Designing an antibody against a helix-turn-helix protein

The surface this antibody Fv covers is a largely hydrophobic face built from helices, bordered by a short loop and the C-terminal tail. It belongs to a helix-turn-helix domain-containing protein from Actinomycetes.

Target sequence: MTDTAITPRWHTPKEVATLLHYGMSKTKTLIATGRIRSIKDGKYRRILPEWVDEYVQRCAEEAYR

Starting antibody: VH: QVQLVQSGAEVKKPGASVKVSCKASGYTFTDGYMNWVRQATGQGLEWMGGMDPKSGKTGYAQKFQGRVTMTTNTAISTAYMELSSLRSEDTAVYYCVRMTYKVTPFALLIRFDPWGQGTLVTVSS VL: QSVLTQPPSASGTPGQRVTISCSGSSSISGDYFVSWYQQLPGTAPKLLIYSDSVRASGVPDRFSGSKSGTSASLAIGGLQSEDEADYYCAATSVPNLTELVFGGGTRLTVL

Here is the predicted structure of the unmutated complex.
């Protein structure tokens, strides 16, 4: 079968924007308001891959009302 | 093998309702979102709405709001779409289709597959 | 107007490479995930490409998808007579993951 790709431990906001097909302004807003969970490391934001999954899962659930 | 099998063709009069079933197999029914898409004869594909079988919540296209009801019976892995107040322009093939997604480190994978075989609903005046 | 625009028809001869375009309006910008479906006469649509360029299982590698900005393309290399079908692009987005917006479809004829 296929080899397992090496998984990055942390995403930057730009990487998150790329994954979601979002612009940087939208992505930074979602991070700043806590819609996408992050931590600060000095002046930089770091996002775990599972926190992107949390956001996408919430979007899927919210698509239904 | 993931598979969606739909109920048979229906002929209805204007003003009636129709309820189409879609039985899923080959996956855990609550792990996918069930959607309905229709196609009038010789026309394109039109999304009608979808349902999260885990929560029972639905989302309908505005065009069908008030006329469509989507439900499930999770015990038999079956989704249903009911369309009321039928008109001749509702004559179409109705498909169910599963949506799943996966977040990988490199991509967000969003799939609409498989499709049911389709159910022809004919509304004749 | 939010529309996915496809040419209504395309044609090619066996062995050629054919492309089918899918263009979005500004309201369906490059923020969308594009998928492609093949529909043979009298049958259900079949997923070919999802998430812009990922080939579905069992789809030959002569089918490929690409996206740049608000425009997407399906390429079919080594065209075969069984490729004669209707092809639809569709788009979705993360805020509306379960919803599909379809293009009008392209009828491909193999001459």
């Amino acid at each position: 079968m296929t080899d397992t790709a090496i998984t990055p431990r942390w995403h930057t906001p730009k990487e998150v924007a790329t994954l979601l097909h979002y612009g940087m302004s939208k992505t930074k807003t979602l991070i700043a308001t806590g819609r996408i969970r992050s931590i600060k490391d000095g002046k930089y934001r770091r996002i775990l891959p599972e926190w992107v999954d949390e956001y996408v899962q919430r979007c899927a659930e919210e698509a239904y009302r | 093998q993931v598979q969606l099998v739909q109920s048979g063709a229906e002929v209805k009069k204007p003003g009636a309702s129709v309820k189409v079933s879609c039985k899923a197999s080959g996956y855990t029914f609550t792990d996918g979102y069930m959607n309905w898409v229709r196609q009038a004869t010789g026309q394109g594909l039109e999304w009608m709405g979808g349902m999260d079988p885990k929560s029972g919540k639905t989302g309908y296209a505005q065009k069908f709001q008030g006329r469509v009801t989507m439900t499930t019976n999770t015990a038999i892995s079956t989704a249903y779409m009911e369309l009321s107040s039928l008109r001749s322009e509702d004559t179409a093939v109705y498909y169910c289709v599963r949506m799943t997604y996966k977040v990988t480190p490199f991509a967000l994978l969003i799939r609409f597959d498989p499709w049911g075989q389709g159910t022809l609903v004919t509304v004749s005046s | 107007q939010s529309v996915l625009t496809q040419p209504p028809s395309a044609s090619g001869t066996p062995g050629q490479r054919v492309t089918i375009s899918c263009s979005g309006s500004s309201s369906i910008s490059g923020d969308y995930f594009v998928s492609w479906y093949q529909q043979l006469p009298g049958t259900a649509p079949k997923l070919l490409i999802y998430s812009d360029s990922v080939r579905a299982s069992g789809v030959p590698d002569r089918f490929s998808g690409s996206k740049s900005g608000t425009s997407a393309s399906l390429a079919i290399g080594g065209l075969q007579s069984e490729d004669e079908a209707d092809y639809y692009c569709a788009a979705t987005s993360v805020p509306n993951l379960t919803e599909l917006v379809f293009g009008g479809g392209t009828r491909l004829t193999v001459l």

All structures and binding effects here are inferred by computation, not observed. Numbering is sequential along each chain, and antibody residues are marked heavy-chain or light-chain. Each mutant is compared with the parent sequence, the best design so far, and its substitutions carry forward only if it does better.

Heavy-chain Y33 rests on target A60 and Y64, while light-chain T98 hydrogen-bonds to Y64. Is the mutant with heavy-chain Y33A and light-chain T98V predicted to be the better binder? No, it is predicted worse. The valine meets target A63 and Y64 without that bond, and the alanine only grazes Y64. Either loss could be responsible.

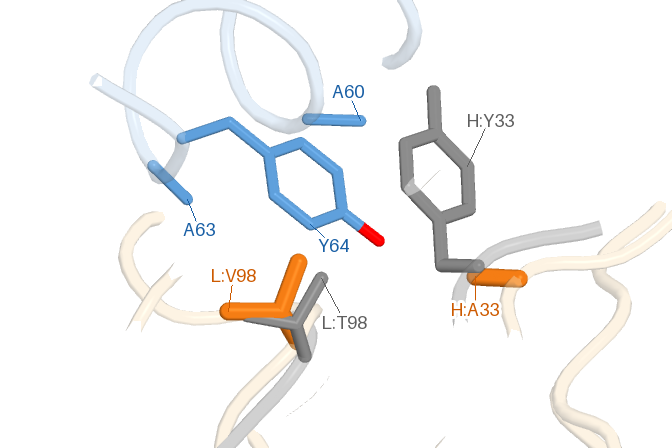
Light-chain T98V and heavy-chain Y33A near target A60, A63 and Y64, with old side chains gray, new ones orange and target residues blue. In every panel, a dashed line is a polar contact in that particular model; the text goes by what most predictions agree on, which may be fewer bonds.

Heavy-chain K57 also lies against target Y64. True or false: pairing heavy-chain K57F with Y33A weakens predicted binding. True, and greatly. Both new residues touch target Y64 and the phenylalanine reaches R65, but heavy-chain T58 loses its backbone hydrogen bond to R65, suggesting a less secure hold on the tail.

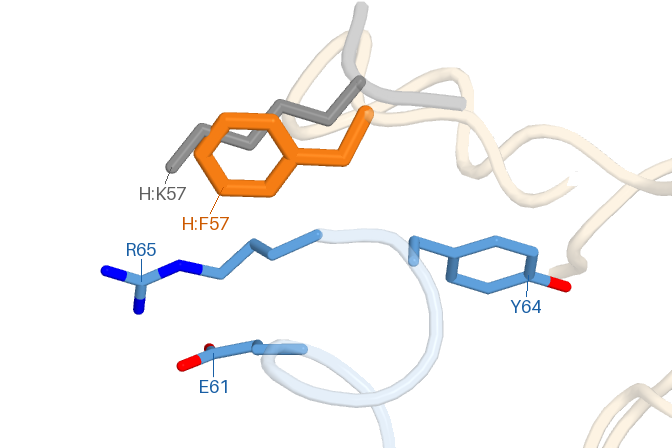
Heavy-chain K57F near target E61, Y64 and R65.

Heavy-chain G50 only brushes target Y64, which heavy-chain Y33 presses against. Is the computed effect of heavy-chain Y33S and G50R on affinity positive, negative or null? Negative. The arginine hydrogen-bonds to target Y64, but the serine hardly reaches it and the backbone bond to R65 disappears. The new bond apparently cannot repay these losses.

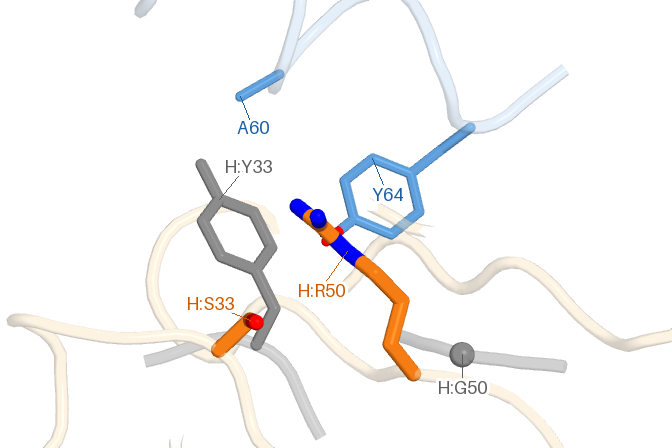
Heavy-chain G50R and Y33S near target A60 and Y64.

Heavy-chain Y101 covers target V56, and light-chain T98 bonds to target Y64. Are heavy-chain Y101T and light-chain T98S together favourable or unfavourable for predicted binding? Strongly unfavourable. The complex cannot be modelled reliably, so lost hydrophobic cover from the smaller side chains is only a possible explanation.

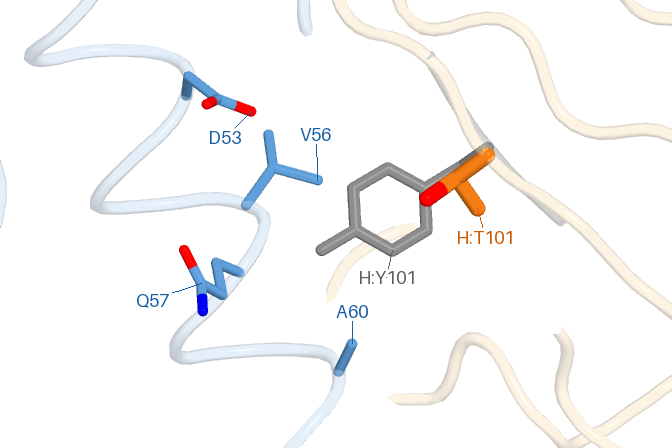
Heavy-chain Y101T, laid onto the parent's pose, near target D53, V56, Q57 and A60.

Heavy-chain G59 skims target A63 and Y64, and light-chain D52 hydrogen-bonds to target H21. Are heavy-chain G59E and light-chain D52L predicted to make a better binder? No, a worse one. The antibody sits differently, and neither new residue keeps a stable contact. Leucine's side chain cannot hydrogen-bond, which may contribute.

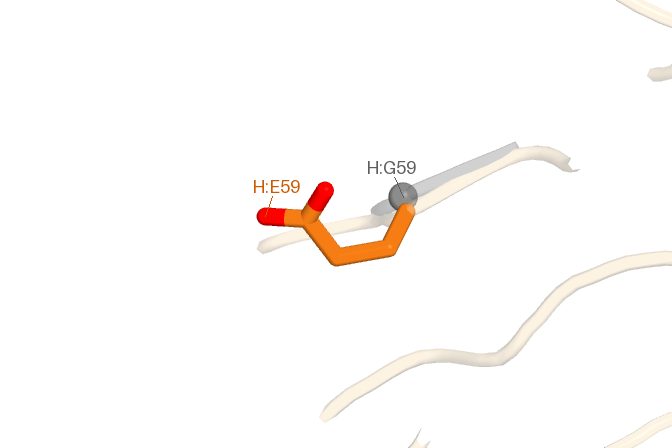
Heavy-chain G59E, with the parent laid onto the new pose and no target residue close enough to draw.

Heavy-chain D52 touches target Y64, the hydrogen-bond partner of light-chain T98. True or false: the mutant with heavy-chain D52N and light-chain T98N is expected to bind less tightly. False; it is expected to bind more tightly, and becomes the parent sequence. Both asparagines contact target Y64, and the light-chain one adds A63, though the bond to Y64 goes. The added contact may help, as may removing a charge beside the ring.

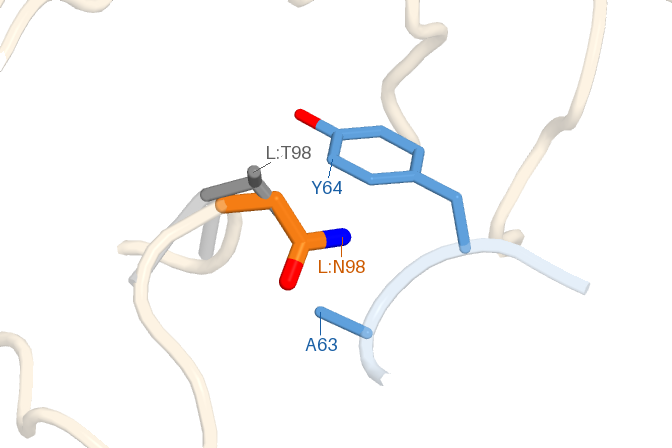
Light-chain T98N near target A63 and Y64.

Light-chain V94 nestles among target L20, Y22 and C59, while heavy-chain Y33 meets target A60 and Y64. How do heavy-chain Y33M and light-chain V94Y affect predicted affinity? Very negatively. The methionine keeps both contacts, but the new tyrosine leaves the valine's partners for target V56, and light-chain N98 loses target A63. The ring is probably too large for the valine's niche.

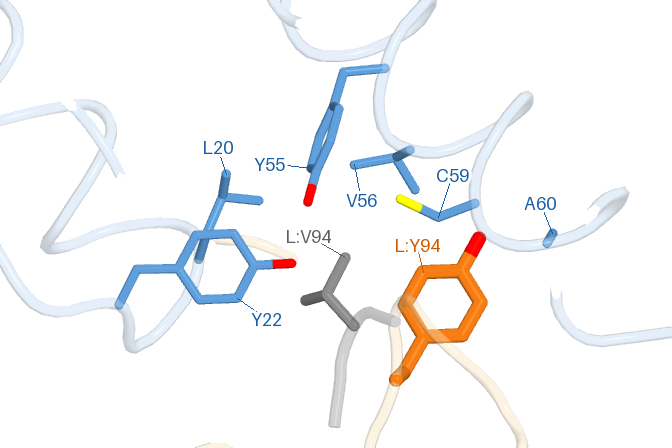
Light-chain V94Y near target L20, Y22, V56 and C59.

Light-chain F33 lies on target L20 and H21, and light-chain D52 bonds to that histidine. Are light-chain F33S and D52S favourable or unfavourable for computed binding? Highly unfavourable. No dependable placement emerges, but serines are plausibly too short to hold this part of the target.

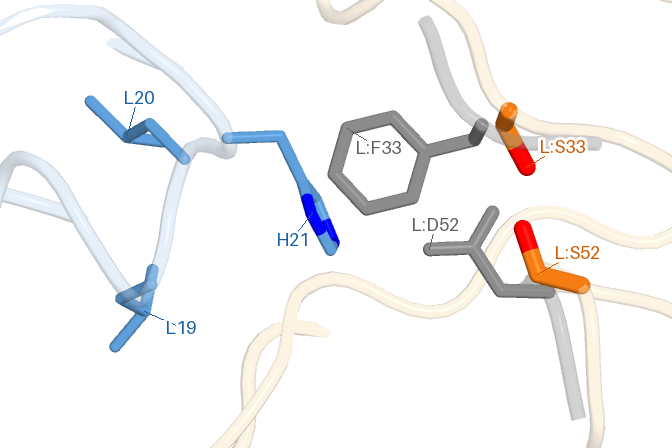
Light-chain F33S and D52S near target L19, L20 and H21.

Heavy-chain P105 only grazes target H11 and L19, and light-chain S93 has no lasting contact. Is the mutant with heavy-chain P105F and light-chain S93T predicted to bind better? Yes, and both substitutions join the parent sequence. The phenylalanine settles against target R9, H11 and P49, while the threonine still makes no regular contact. The broad ring's added packing is the likelier cause.

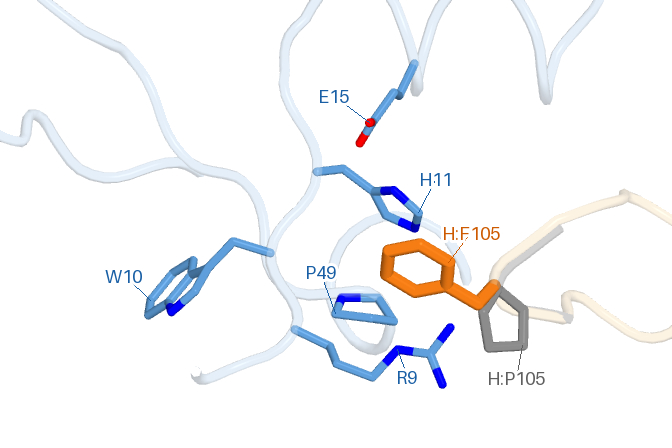
Heavy-chain P105F near target R9, H11 and P49.

Heavy-chain A107 lightly touches target L19, and light-chain P95 sits against target Y22. True or false: heavy-chain A107I with light-chain P95L loosens modelled binding. True. The isoleucine gains nothing, and the leucine brushes target Y22 and nearby residues without settling. Proline's compact, rigid ring may fit the tyrosine better.

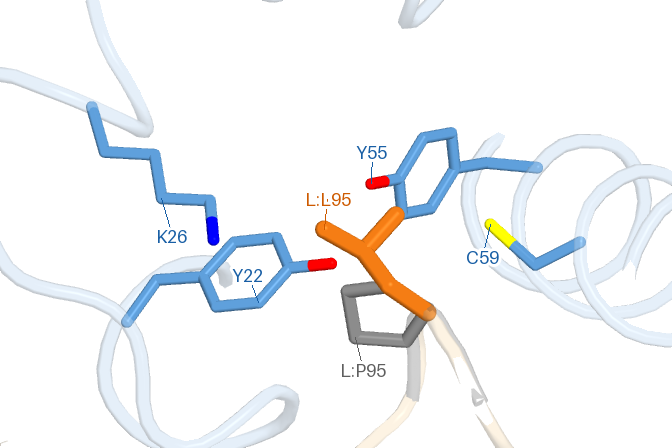
Light-chain P95L near target Y22, K26, Y55 and C59.

Heavy-chain F105 covers target R9, H11 and P49, and in this parent light-chain N98 also hydrogen-bonds to the backbone of target A63. Is the predicted effect of heavy-chain F105P with light-chain N98R positive, negative or null? Negative. The arginine preserves the asparagine's contacts, whereas the proline keeps only target R9, which points to the missing aromatic ring.

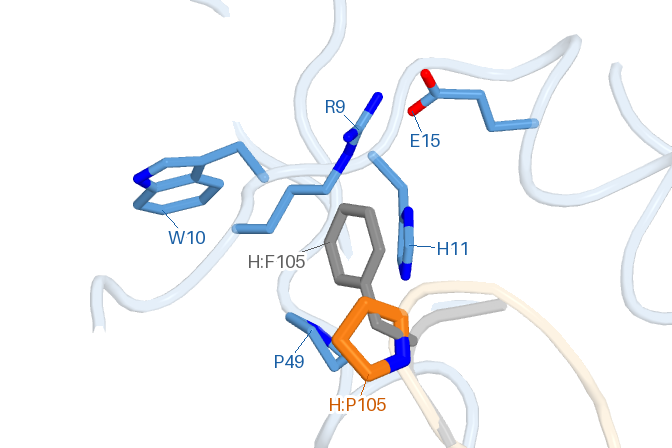
Heavy-chain F105P near target R9, H11 and P49.

Heavy-chain F106 skims target R9 and L19, while light-chain N98 holds target A63 and Y64. Should heavy-chain F106G with light-chain N98F favour binding? The prediction is strongly unfavourable. The glycine has no persistent contact, and the new phenylalanine keeps only target Y64. Losing the bond to A63 may hurt, and glycine may also loosen its loop.

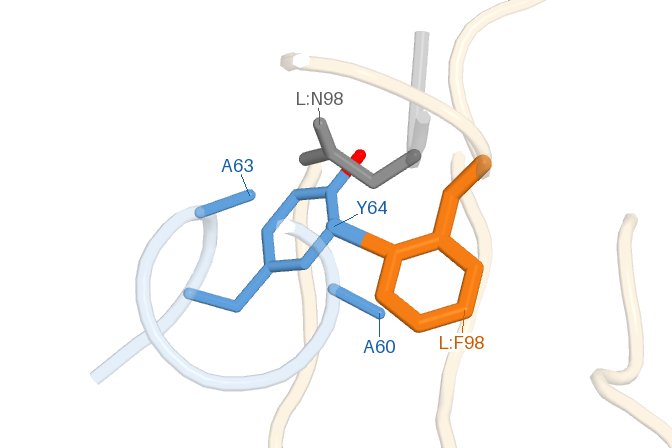
Light-chain N98F near target A60, A63 and Y64.

Heavy-chain F105 rests on the patch around target H11, with heavy-chain F106 at the fringe. Is the heavy-chain F105V and F106L mutant predicted to be the better binder? No, it is predicted worse. The valine contacts target T7 instead of that patch, and the leucine just brushes L19. Hydrophobicity alone seems insufficient here.

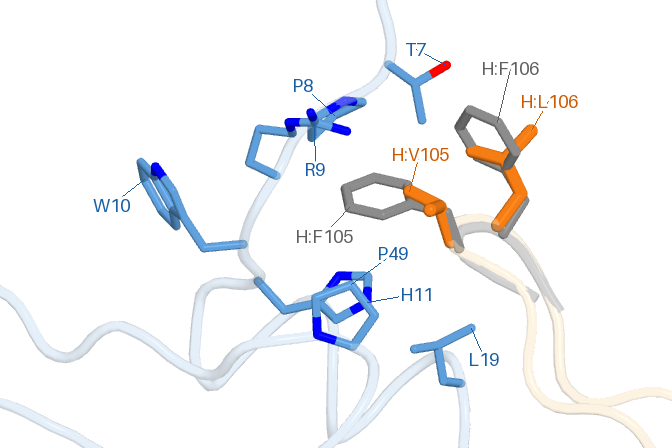
Heavy-chain F105V and F106L near target T7, R9, H11, L19 and P49.

Light-chain D52 bonds to target H21, and heavy-chain F105 spans target R9, H11 and P49. True or false: heavy-chain F105I with light-chain D52E weakens predicted binding. True, by a wide margin. The glutamate keeps the bond, but the isoleucine makes only glancing contact with target T7, H11 and L19. A branched side chain probably cannot replace the flat ring, though the longer acid may also cost something.

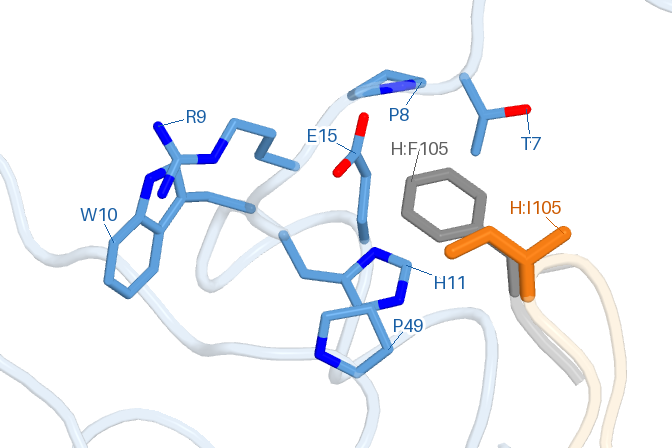
Heavy-chain F105I near target T7, R9, H11 and P49.

Heavy-chain Y101 now lies over target V56 and A60, and heavy-chain F106 grazes target R9 and L19. What do heavy-chain Y101R and F106W do to computed affinity? They lower it sharply. The arginine gains a salt bridge to target D53 and a hydrogen bond to Q57 but loses A60, while the tryptophan hardly touches L19. The contacts do not readily explain so large a drop.

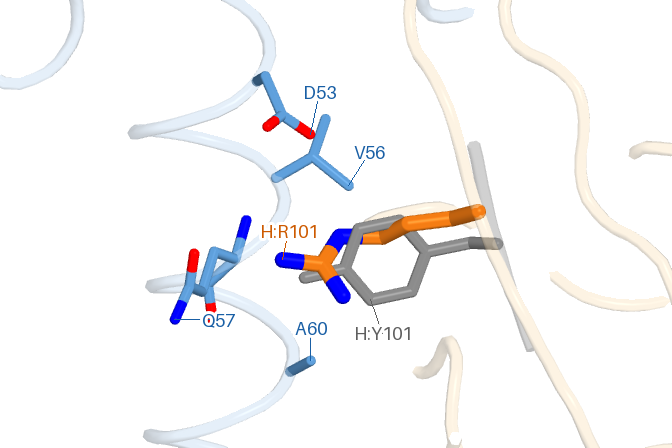
Heavy-chain Y101R near target D53, V56, Q57 and A60.

Light-chain F33 covers target L20 and H21, and light-chain N98 bonds to target A63. Are light-chain F33L and N98V favourable or unfavourable for predicted binding? Very unfavourable. The leucine keeps only target H21, and the valine only Y64. Heavy-chain L108 and light-chain D52 and P95 also lose their holds on target V56, H21 and Y22, respectively, suggesting that the disturbance spreads.

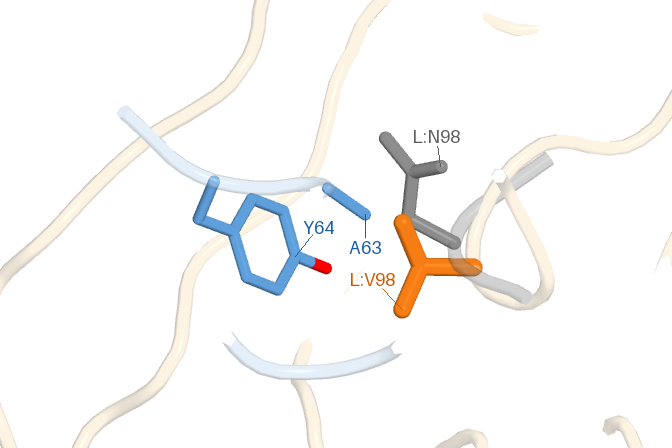
Light-chain N98V near target A63 and Y64.

The best design carries heavy-chain D52N and P105F with light-chain S93T and T98N. Its interface is confidently modelled, and it is predicted to bind far better than the starting antibody.

Final antibody: VH: QVQLVQSGAEVKKPGASVKVSCKASGYTFTDGYMNWVRQATGQGLEWMGGMNPKSGKTGYAQKFQGRVTMTTNTAISTAYMELSSLRSEDTAVYYCVRMTYKVTFFALLIRFDPWGQGTLVTVSS VL: QSVLTQPPSASGTPGQRVTISCSGSSSISGDYFVSWYQQLPGTAPKLLIYSDSVRASGVPDRFSGSKSGTSASLAIGGLQSEDEADYYCAATTVPNLNELVFGGGTRLTVL

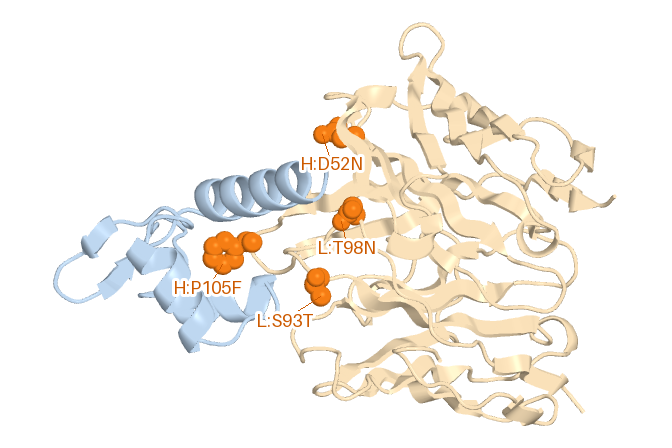
The final complex, with the target pale blue, the antibody pale orange and side chains that differ from the start as orange spheres.

Because every mutant pairs two substitutions, preferences at single positions remain inferences. The predictions favour aromatic rings at heavy-chain 105 against target R9, H11 and P49, at heavy-chain 33 and 101 over target V56, A60 and Y64, and at light-chain 33 on target L20 and H21. Compact light-chain V94 and P95 suit the area around target Y22.

Among polar contacts, they favour neutral asparagines at heavy-chain 52 and light-chain 98 beside target Y64, light-chain D52 bonded to target H21, and an intact backbone bond from heavy-chain T58 to target R65. They discourage shrinking the aromatic residues, enlarging the compact ones, or trading a well-seated ring for a new salt bridge or hydrogen bond.